# Reshaping a nanobody against Halobellus photosystem reaction center subunit H

The surface that our nanobody covered was a patch of strands flanked by loops and short helices, with hydrophobic side chains lying among charged ones. It belonged to photosystem reaction center subunit H from Halobellus.

The target sequence was: MGSILAAALTDYEVMTTEGTQLGTVENITMNPKTGDLHALRLGSHDGGSGGYHEIDDGQLIVPADRIEAKEDYLLVRPPK

The starting nanobody was: EVQLVESGGGVVQPGGSLRLSCAASGFTIEDYSMYWYRQAAGIERELIASIFEDGDTNYVDSVKGRFTISRDNSENTMYLQMNSLRAEDTGLYYCASFRRRSGGGLFDFSKYWGQGTLVTVSS

The predicted pose of the binder on its target:
Amino acid sequence: MGSILAAALTDYEVMTTEGTQLGTVENITMNPKTGDLHALRLGSHDGGSGGYHEIDDGQLIVPADRIEAKEDYLLVRPPK
Amino acid sequence: EVQLVESGGGVVQPGGSLRLSCAASGFTIEDYSMYWYRQAAGIERELIASIFEDGDTNYVDSVKGRFTISRDNSENTMYLQMNSLRAEDTGLYYCASFRRRSGGGLFDFSKYWGQGTLVTVSS
């Protein structure tokens, strides 16, 4: 099995290291020059913001450097 | 070459204390996030405590205030101090490290798990 595309993260559930379920990945942003993942945009959520700020439509923005692990879900740290 | 070995599990009465150890070899624990998980019979492993490379820690609500994660970088060993133990804390306790592999644009994580140490809380 080879590499995984960043777009394959869409629809992953996201949970914090404190146990808060943040929601699912609706979209991602990437650095256009390097292709590195920049941030996750999380859609509708029922479990709270985990300390992340909501933007206009209730989406959460999780920077890529907060991602700790990829299981069958994404594990992220709370915001700095 | 990477190896994580848990120890310190045992039988303890409710309200008691126990300290678990996770001895690491093949890497420097200070450089990576380290985790404790536990697994009760018949359920999925659950994350309970984290210590990050910057020294910050996180806990899930069920153990917050009772468990303390720490590390001794000179011994390359992580610990879990468990106080005020309850029957619900019974389970197999694993240490883990998840490490992002180098490579631009891709998320690929190396996953390292210990074999687990059993904690039984019973009267």

Every structure and binding outcome here was predicted by computer, and none came from an experiment. Residues were numbered sequentially along each chain, not by an antibody scheme. Each trial made swaps in the running best binder, which at first was the starting nanobody.

## Trial 1: Y59H/R100M

We began with Y59 in CDR2, which grazed target T17 and E18, and R100 in CDR3, which hydrogen-bonded to the backbone of target I67. With histidine and methionine there, the design was far inferior by the score. No reliable pose emerged, but methionine's inability to donate that hydrogen bond may have mattered.

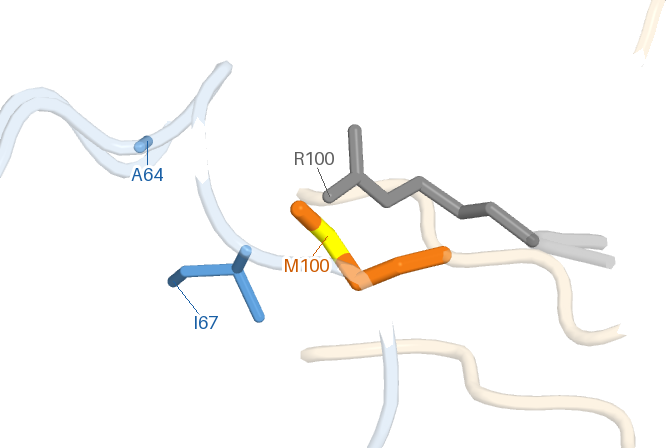
R100M beside target A64 and I67, with the old side chain gray, the new one orange and target residues blue. Dashes in these pictures mark polar contacts in a single prediction; the text goes by what most predictions agree on, which may be fewer bonds.

## Trial 2: F98H/L106Y

In CDR3, F98 rested against target A69, and L106 against target S3. The score rated this pair far inferior to the running best. The binder could not be placed with confidence, so we could not tell whether the more polar histidine or the larger tyrosine was responsible.

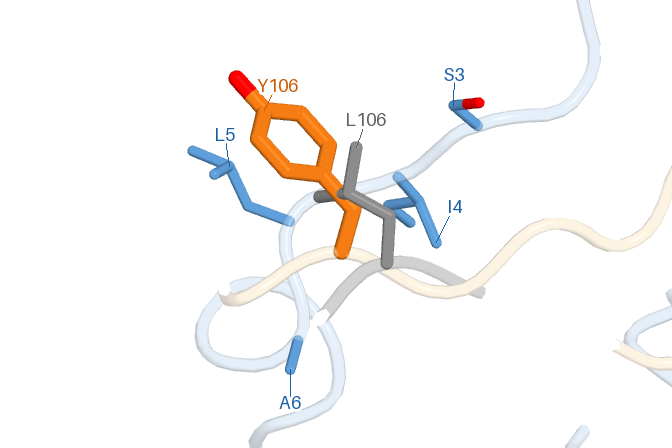
L106Y with target S3, I4, L5 and A6.

## Trial 3: R100M/G105K

Methionine again replaced the arginine bonded to target I67, while lysine replaced a CDR3 glycine whose backbone bonded to target D36. The result was far inferior by the score, with no dependable pose. A positive charge elsewhere in the loop apparently did not stand in for the arginine.

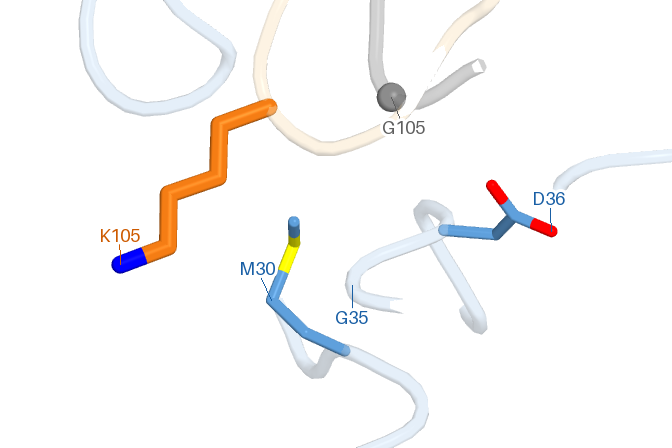
G105K near target M30, G35 and D36.

## Trial 4: S33H/G105S

S33 in CDR1 hydrogen-bonded to target E68, and G105 to target D36. Swapping both proved far inferior by the score. H33 kept the bond and pressed against E68, and binder L106 gained target L37, but S105 had no stable partner. Crowding at 33 or the lost backbone bond could have been the cost.

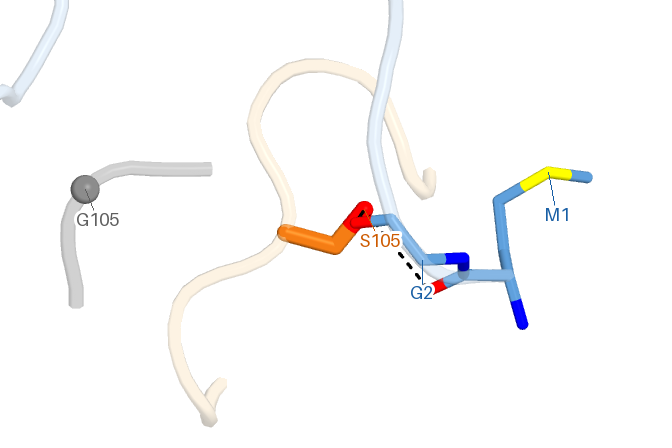
G105S near target M1 and G2, with the old binder overlaid on the new pose.

## Trial 5: F98K/L106Y

Here lysine replaced the ring lying on target A69, and tyrosine the leucine touching target S3. By the score, the variant was far inferior. Its pose was uncertain. It shared L106Y with trial 2, but both trials also removed F98, leaving either position under suspicion.

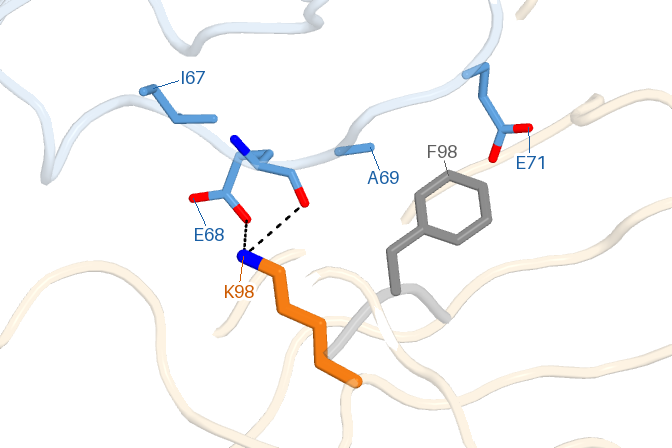
F98K with target I67, E68, A69 and E71.

## Trial 6: D56E/F98H

D56 in CDR2 formed a salt bridge with target R77, while F98 covered target A69. This combination came out inferior by the score. Yet E56 kept the bridge and H98 still met A69, so the contacts did not explain the decline.

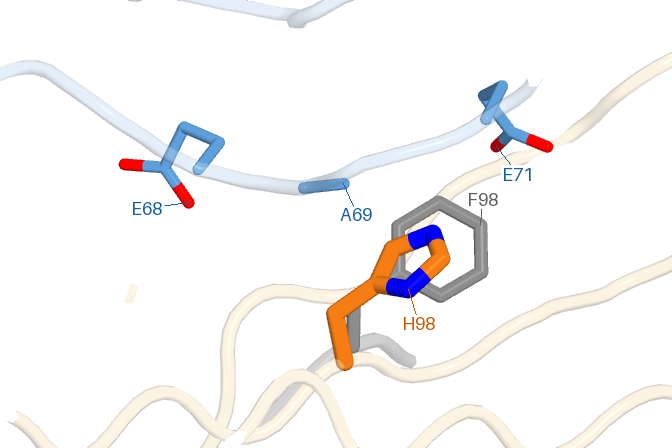
F98H beside target E68, A69 and E71.

## Trial 7: Y35D/Y59A

Y35 in CDR1 did two jobs, hydrogen-bonding to target E68 and leaning on target L75, whereas Y59 only brushed target T17 and E18. Without these tyrosines, the design was far inferior by the score, and the start remained the running best. There was no trustworthy pose, though aspartate plausibly brought repulsion near E68 while giving up the ring's packing.

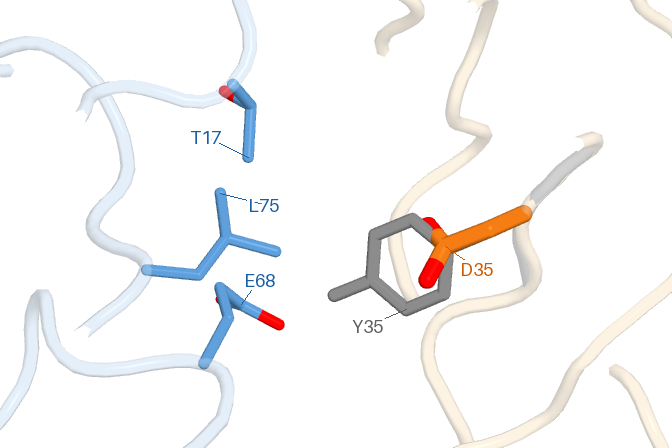
Y35D overlaid on the earlier pose, with target T17, E68 and L75.

## Trial 8: G105N/F107L

G105 bonded through its backbone to target D36, and F107, also in CDR3, sat among target L9, L37 and I67. The pair was superior by the score and became the running best.

N105 now made backbone-to-backbone hydrogen bonds with target A6 and G35. L107 did likewise with target I4 while nestling against A6 and L9, and binder R100 gained a bond to the backbone of target A64. The loop seemed to have settled closer along the target's main chain, although neither swap could take the credit alone.

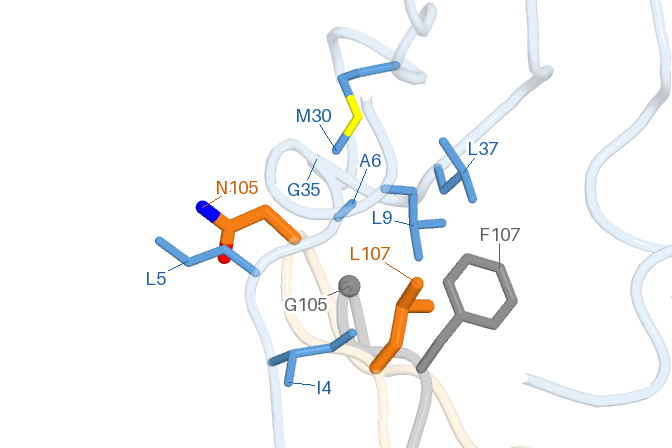
G105N/F107L among target I4, A6, L9, G35 and L37.

## Trial 9: F98H/R100V

R100 now bonded to the backbones of target A64 and I67 and lay against I67, while F98 still touched target A69. The score placed these swaps far inferior to the new running best. H98 kept A69, V100 met target I67 and E68, and binder F109 gained target L9. That packing probably could not repay the loss of arginine's hydrogen bonds.

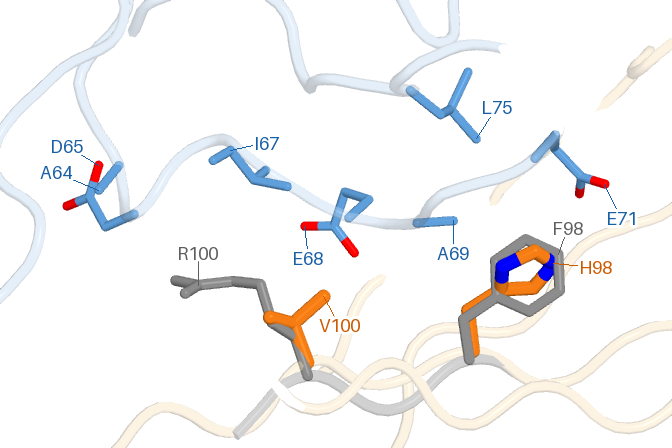
F98H/R100V with target A64, I67, E68, A69 and E71.

## Trial 10: D56E/D108S

One aspartate, D56, bridged to target R77. The other, D108 in CDR3, skimmed target G2 and S3. Their replacement was superior by the score, and both swaps were carried forward. E56 retained the bridge and S108 only brushed target M1, G2 and S3, so the contacts offered little explanation. Shedding a charge that lacked a firm partner may have helped.

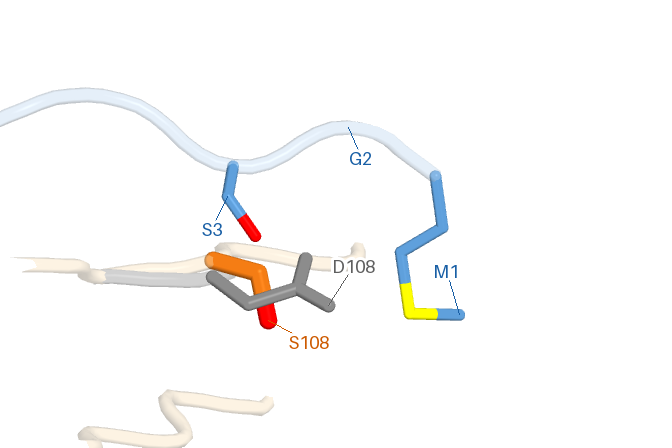
D108S near target M1, G2 and S3.

## Trial 11: F52Y/R100Q

F52 in CDR2 lay across target T17, E68 and R77, and R100 held the backbone of target A64 and I67. Tyrosine and glutamine gave a design far inferior by the score, without a credible pose. Glutamine, shorter and uncharged, perhaps could not do arginine's job, though the added hydroxyl at 52 was also a candidate.

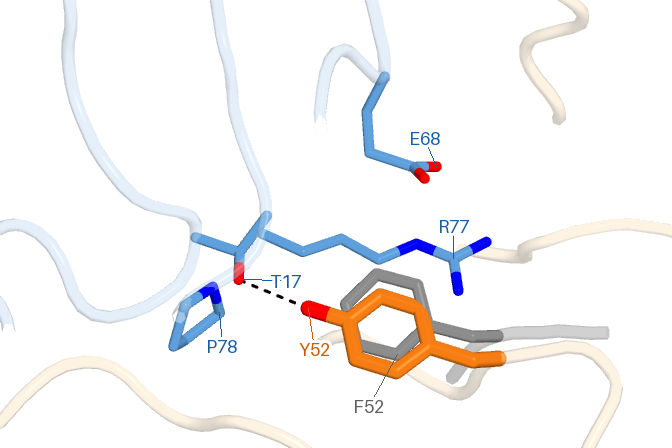
F52Y with target T17, E68, R77 and P78.

## Trial 12: F98Y/L106F

These swaps enlarged F98, on target A69, and L106, by now touching target S3 and L5. The outcome was inferior by the score.

Y98 added packing and a hydrogen bond with target E71, while F106 kept only L5. Binder L107 traded target A6 for L37, and binder S108 and F109 gained bonds to target S3 and G2, respectively. The new bonds may have come at the price of a poorer loop fit.

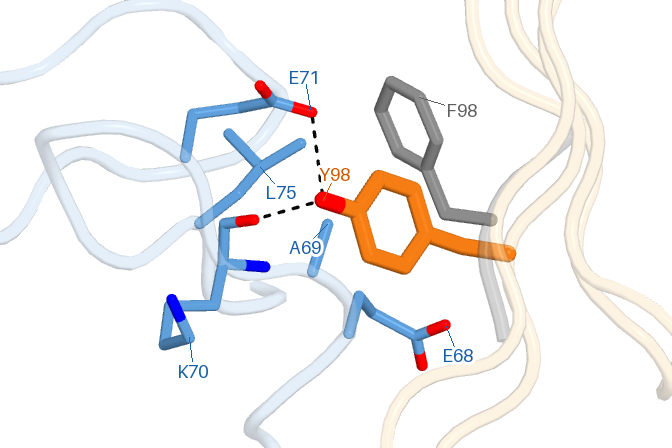
F98Y beside target A69, K70 and E71.

## Trial 13: R100L/L107F

Leucine replaced the arginine bonded to target A64 and I67. Phenylalanine returned at 107, where leucine had bonded to target I4 and touched A6 and L9. By the score, this was far inferior.

L100 lay against target I67 and E68 without hydrogen bonds, a likely cost. F107 kept the I4 bond and met target L9, L37 and I67. Nearby, the bonds to target S3 and G2 reappeared, but binder L106 lost target S3 and binder F109 lost target I67.

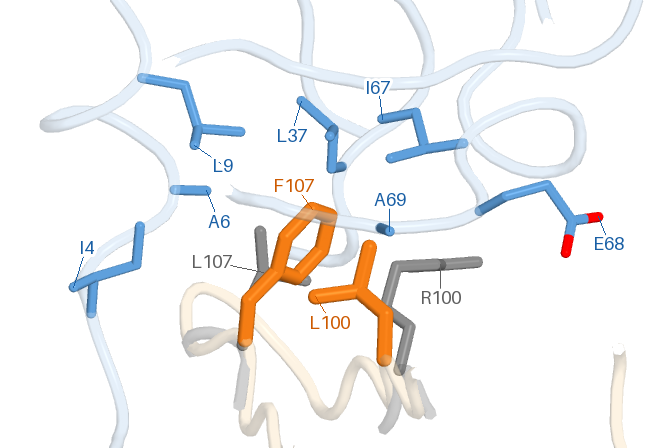
R100L/L107F among target I4, L9, L37, I67 and E68.

## Trial 14: S33R/L107F

The same reversal at 107, next to target A6 and L9, came with arginine in place of the serine bonded to target E68. The variant ranked far inferior by the score and had no reliable pose. Although arginine complemented E68 in charge, it may have been too long for the space.

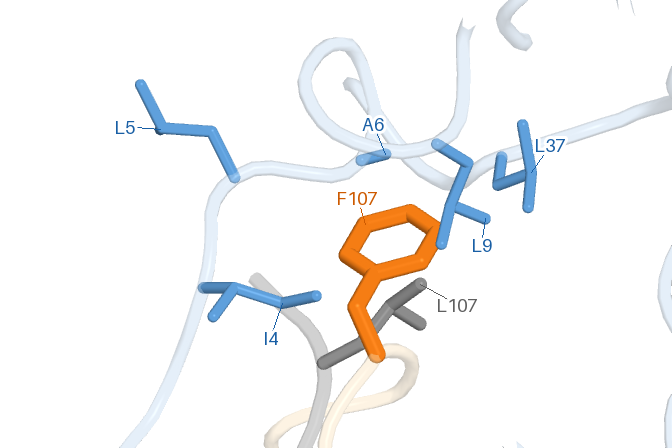
L107F overlaid on the earlier pose, with target I4, A6, L9 and L37.

## Trial 15: E56Y/G104Q

E56 paired with target R77, and the backbone of G104 in CDR3 bonded to target D36. Changing both left the design far inferior by the score. Its placement was uncertain, but tyrosine could not have kept the salt bridge, and glutamine may have restricted the loop.

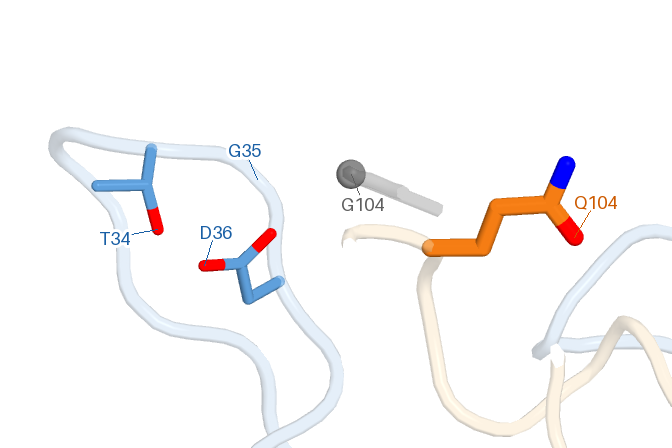
G104Q overlaid on the earlier pose, with target T34, G35 and D36.

## Trial 16: Y35S/L106V

Both side chains shrank here: Y35, which engaged target E68 and L75, and L106, which rested on target S3 and L5. The score judged the result far inferior. S35 had no lasting contact, and V106 only grazed target S3, I4 and L5. Binder residues 107 to 109 picked up target L37, S3 and G2, apparently too little compensation.

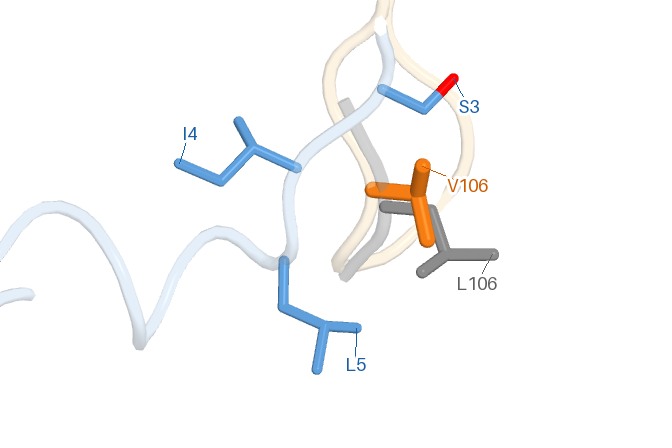
L106V beside target S3, I4 and L5.

## Trial 17: F98H/K111S

F98 touched target A69, and K111 in CDR3 formed a salt bridge with target E71. This design was superior by the score and took over as the running best.

H98 reached both A69 and E71, and S111 hydrogen-bonded to E71. Earlier pairs containing F98H had all been inferior, so context seemed important. Perhaps the shorter serine left histidine room beside the glutamate, although K111S might have carried the gain itself.

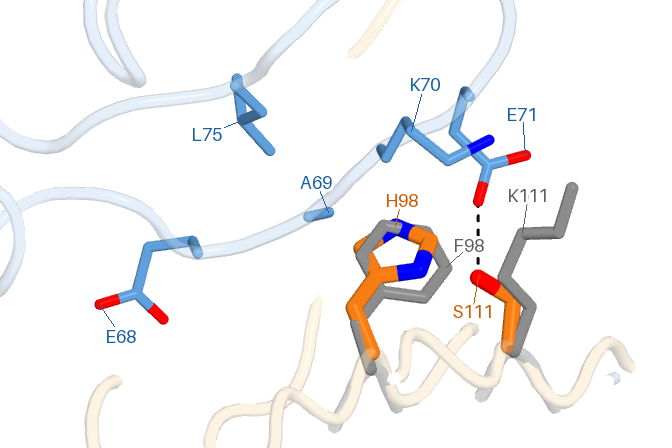
F98H/K111S with target A69, K70 and E71.

## Trial 18: N105A/S110T

N105 bonded through its backbone to target A6 and G35, while S110 in CDR3 had no consistent partner. The variant was about level by the score, so the running best stayed. A105 kept the same bonds and T110 remained unengaged, suggesting that the asparagine side chain was dispensable.

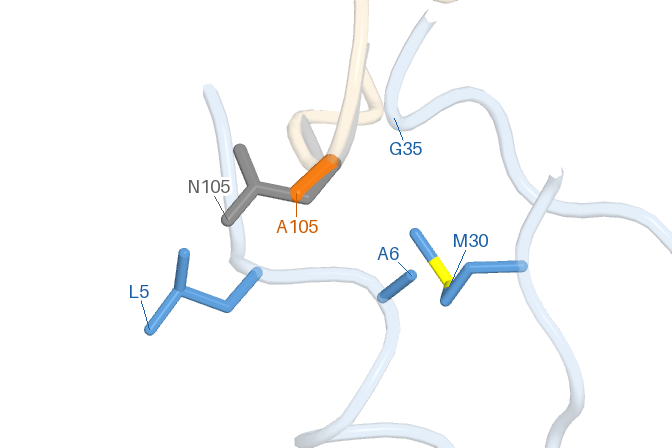
N105A near target L5, A6, M30 and G35.

## Trial 19: Y59H/G104R

Y59 lightly touched target T17 and E18, and G104 made its backbone bond to target D36. These swaps were inferior by the score. H59 brushed only E18, while R104 gave up D36 to lie against target T34 and bond to its backbone. The loop may have been better served by glycine's flexibility, though Y59H could also have contributed.

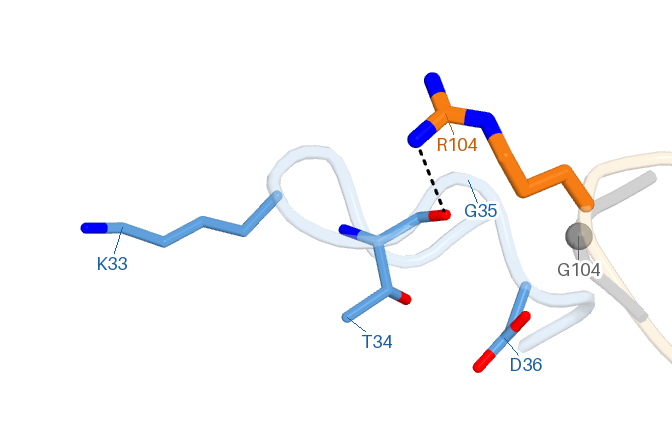
G104R with target K33, T34, G35 and D36.

## The design and its target

The best design overall came from trial 17. It carried D56E/F98H/G105N/F107L/D108S/K111S, was far superior to the start by the score, and had a confidently predicted interface.

Its sequence was: EVQLVESGGGVVQPGGSLRLSCAASGFTIEDYSMYWYRQAAGIERELIASIFEDGETNYVDSVKGRFTISRDNSENTMYLQMNSLRAEDTGLYYCASHRRRSGGNLLSFSSYWGQGTLVTVSS

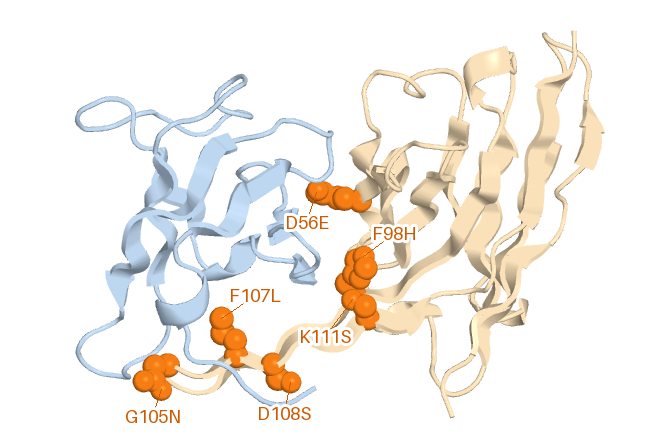
The final complex, with the target pale blue, the binder pale orange and side chains that differ from the start as orange spheres.

So what did this target want? Swaps always came in pairs, so each preference remained an inference. In CDR1, the predictions favored a small hydrogen-bonding residue at 33 and tyrosine at 35, both facing target E68. In CDR2, they favored an acid at 56, joining D54 at target R77, with phenylalanine retained at 52. Binder L47, N58, V60 and F109 supplied further contacts but, like D54, were never varied.

In CDR3, the predictions favored arginine at 100 for the backbone of target A64 and I67, glycine at 104, and leucines at 106 and 107 along the target's N-terminal stretch. Position 105 worked through its backbone, with asparagine or alanine. Serine was favored at 108, as was histidine at 98 together with serine at 111 beside target E71.

For predicted binding, the things to avoid were replacing R100, shrinking Y35, removing the acid at 56, and adding bulk at 33, 104 or 106.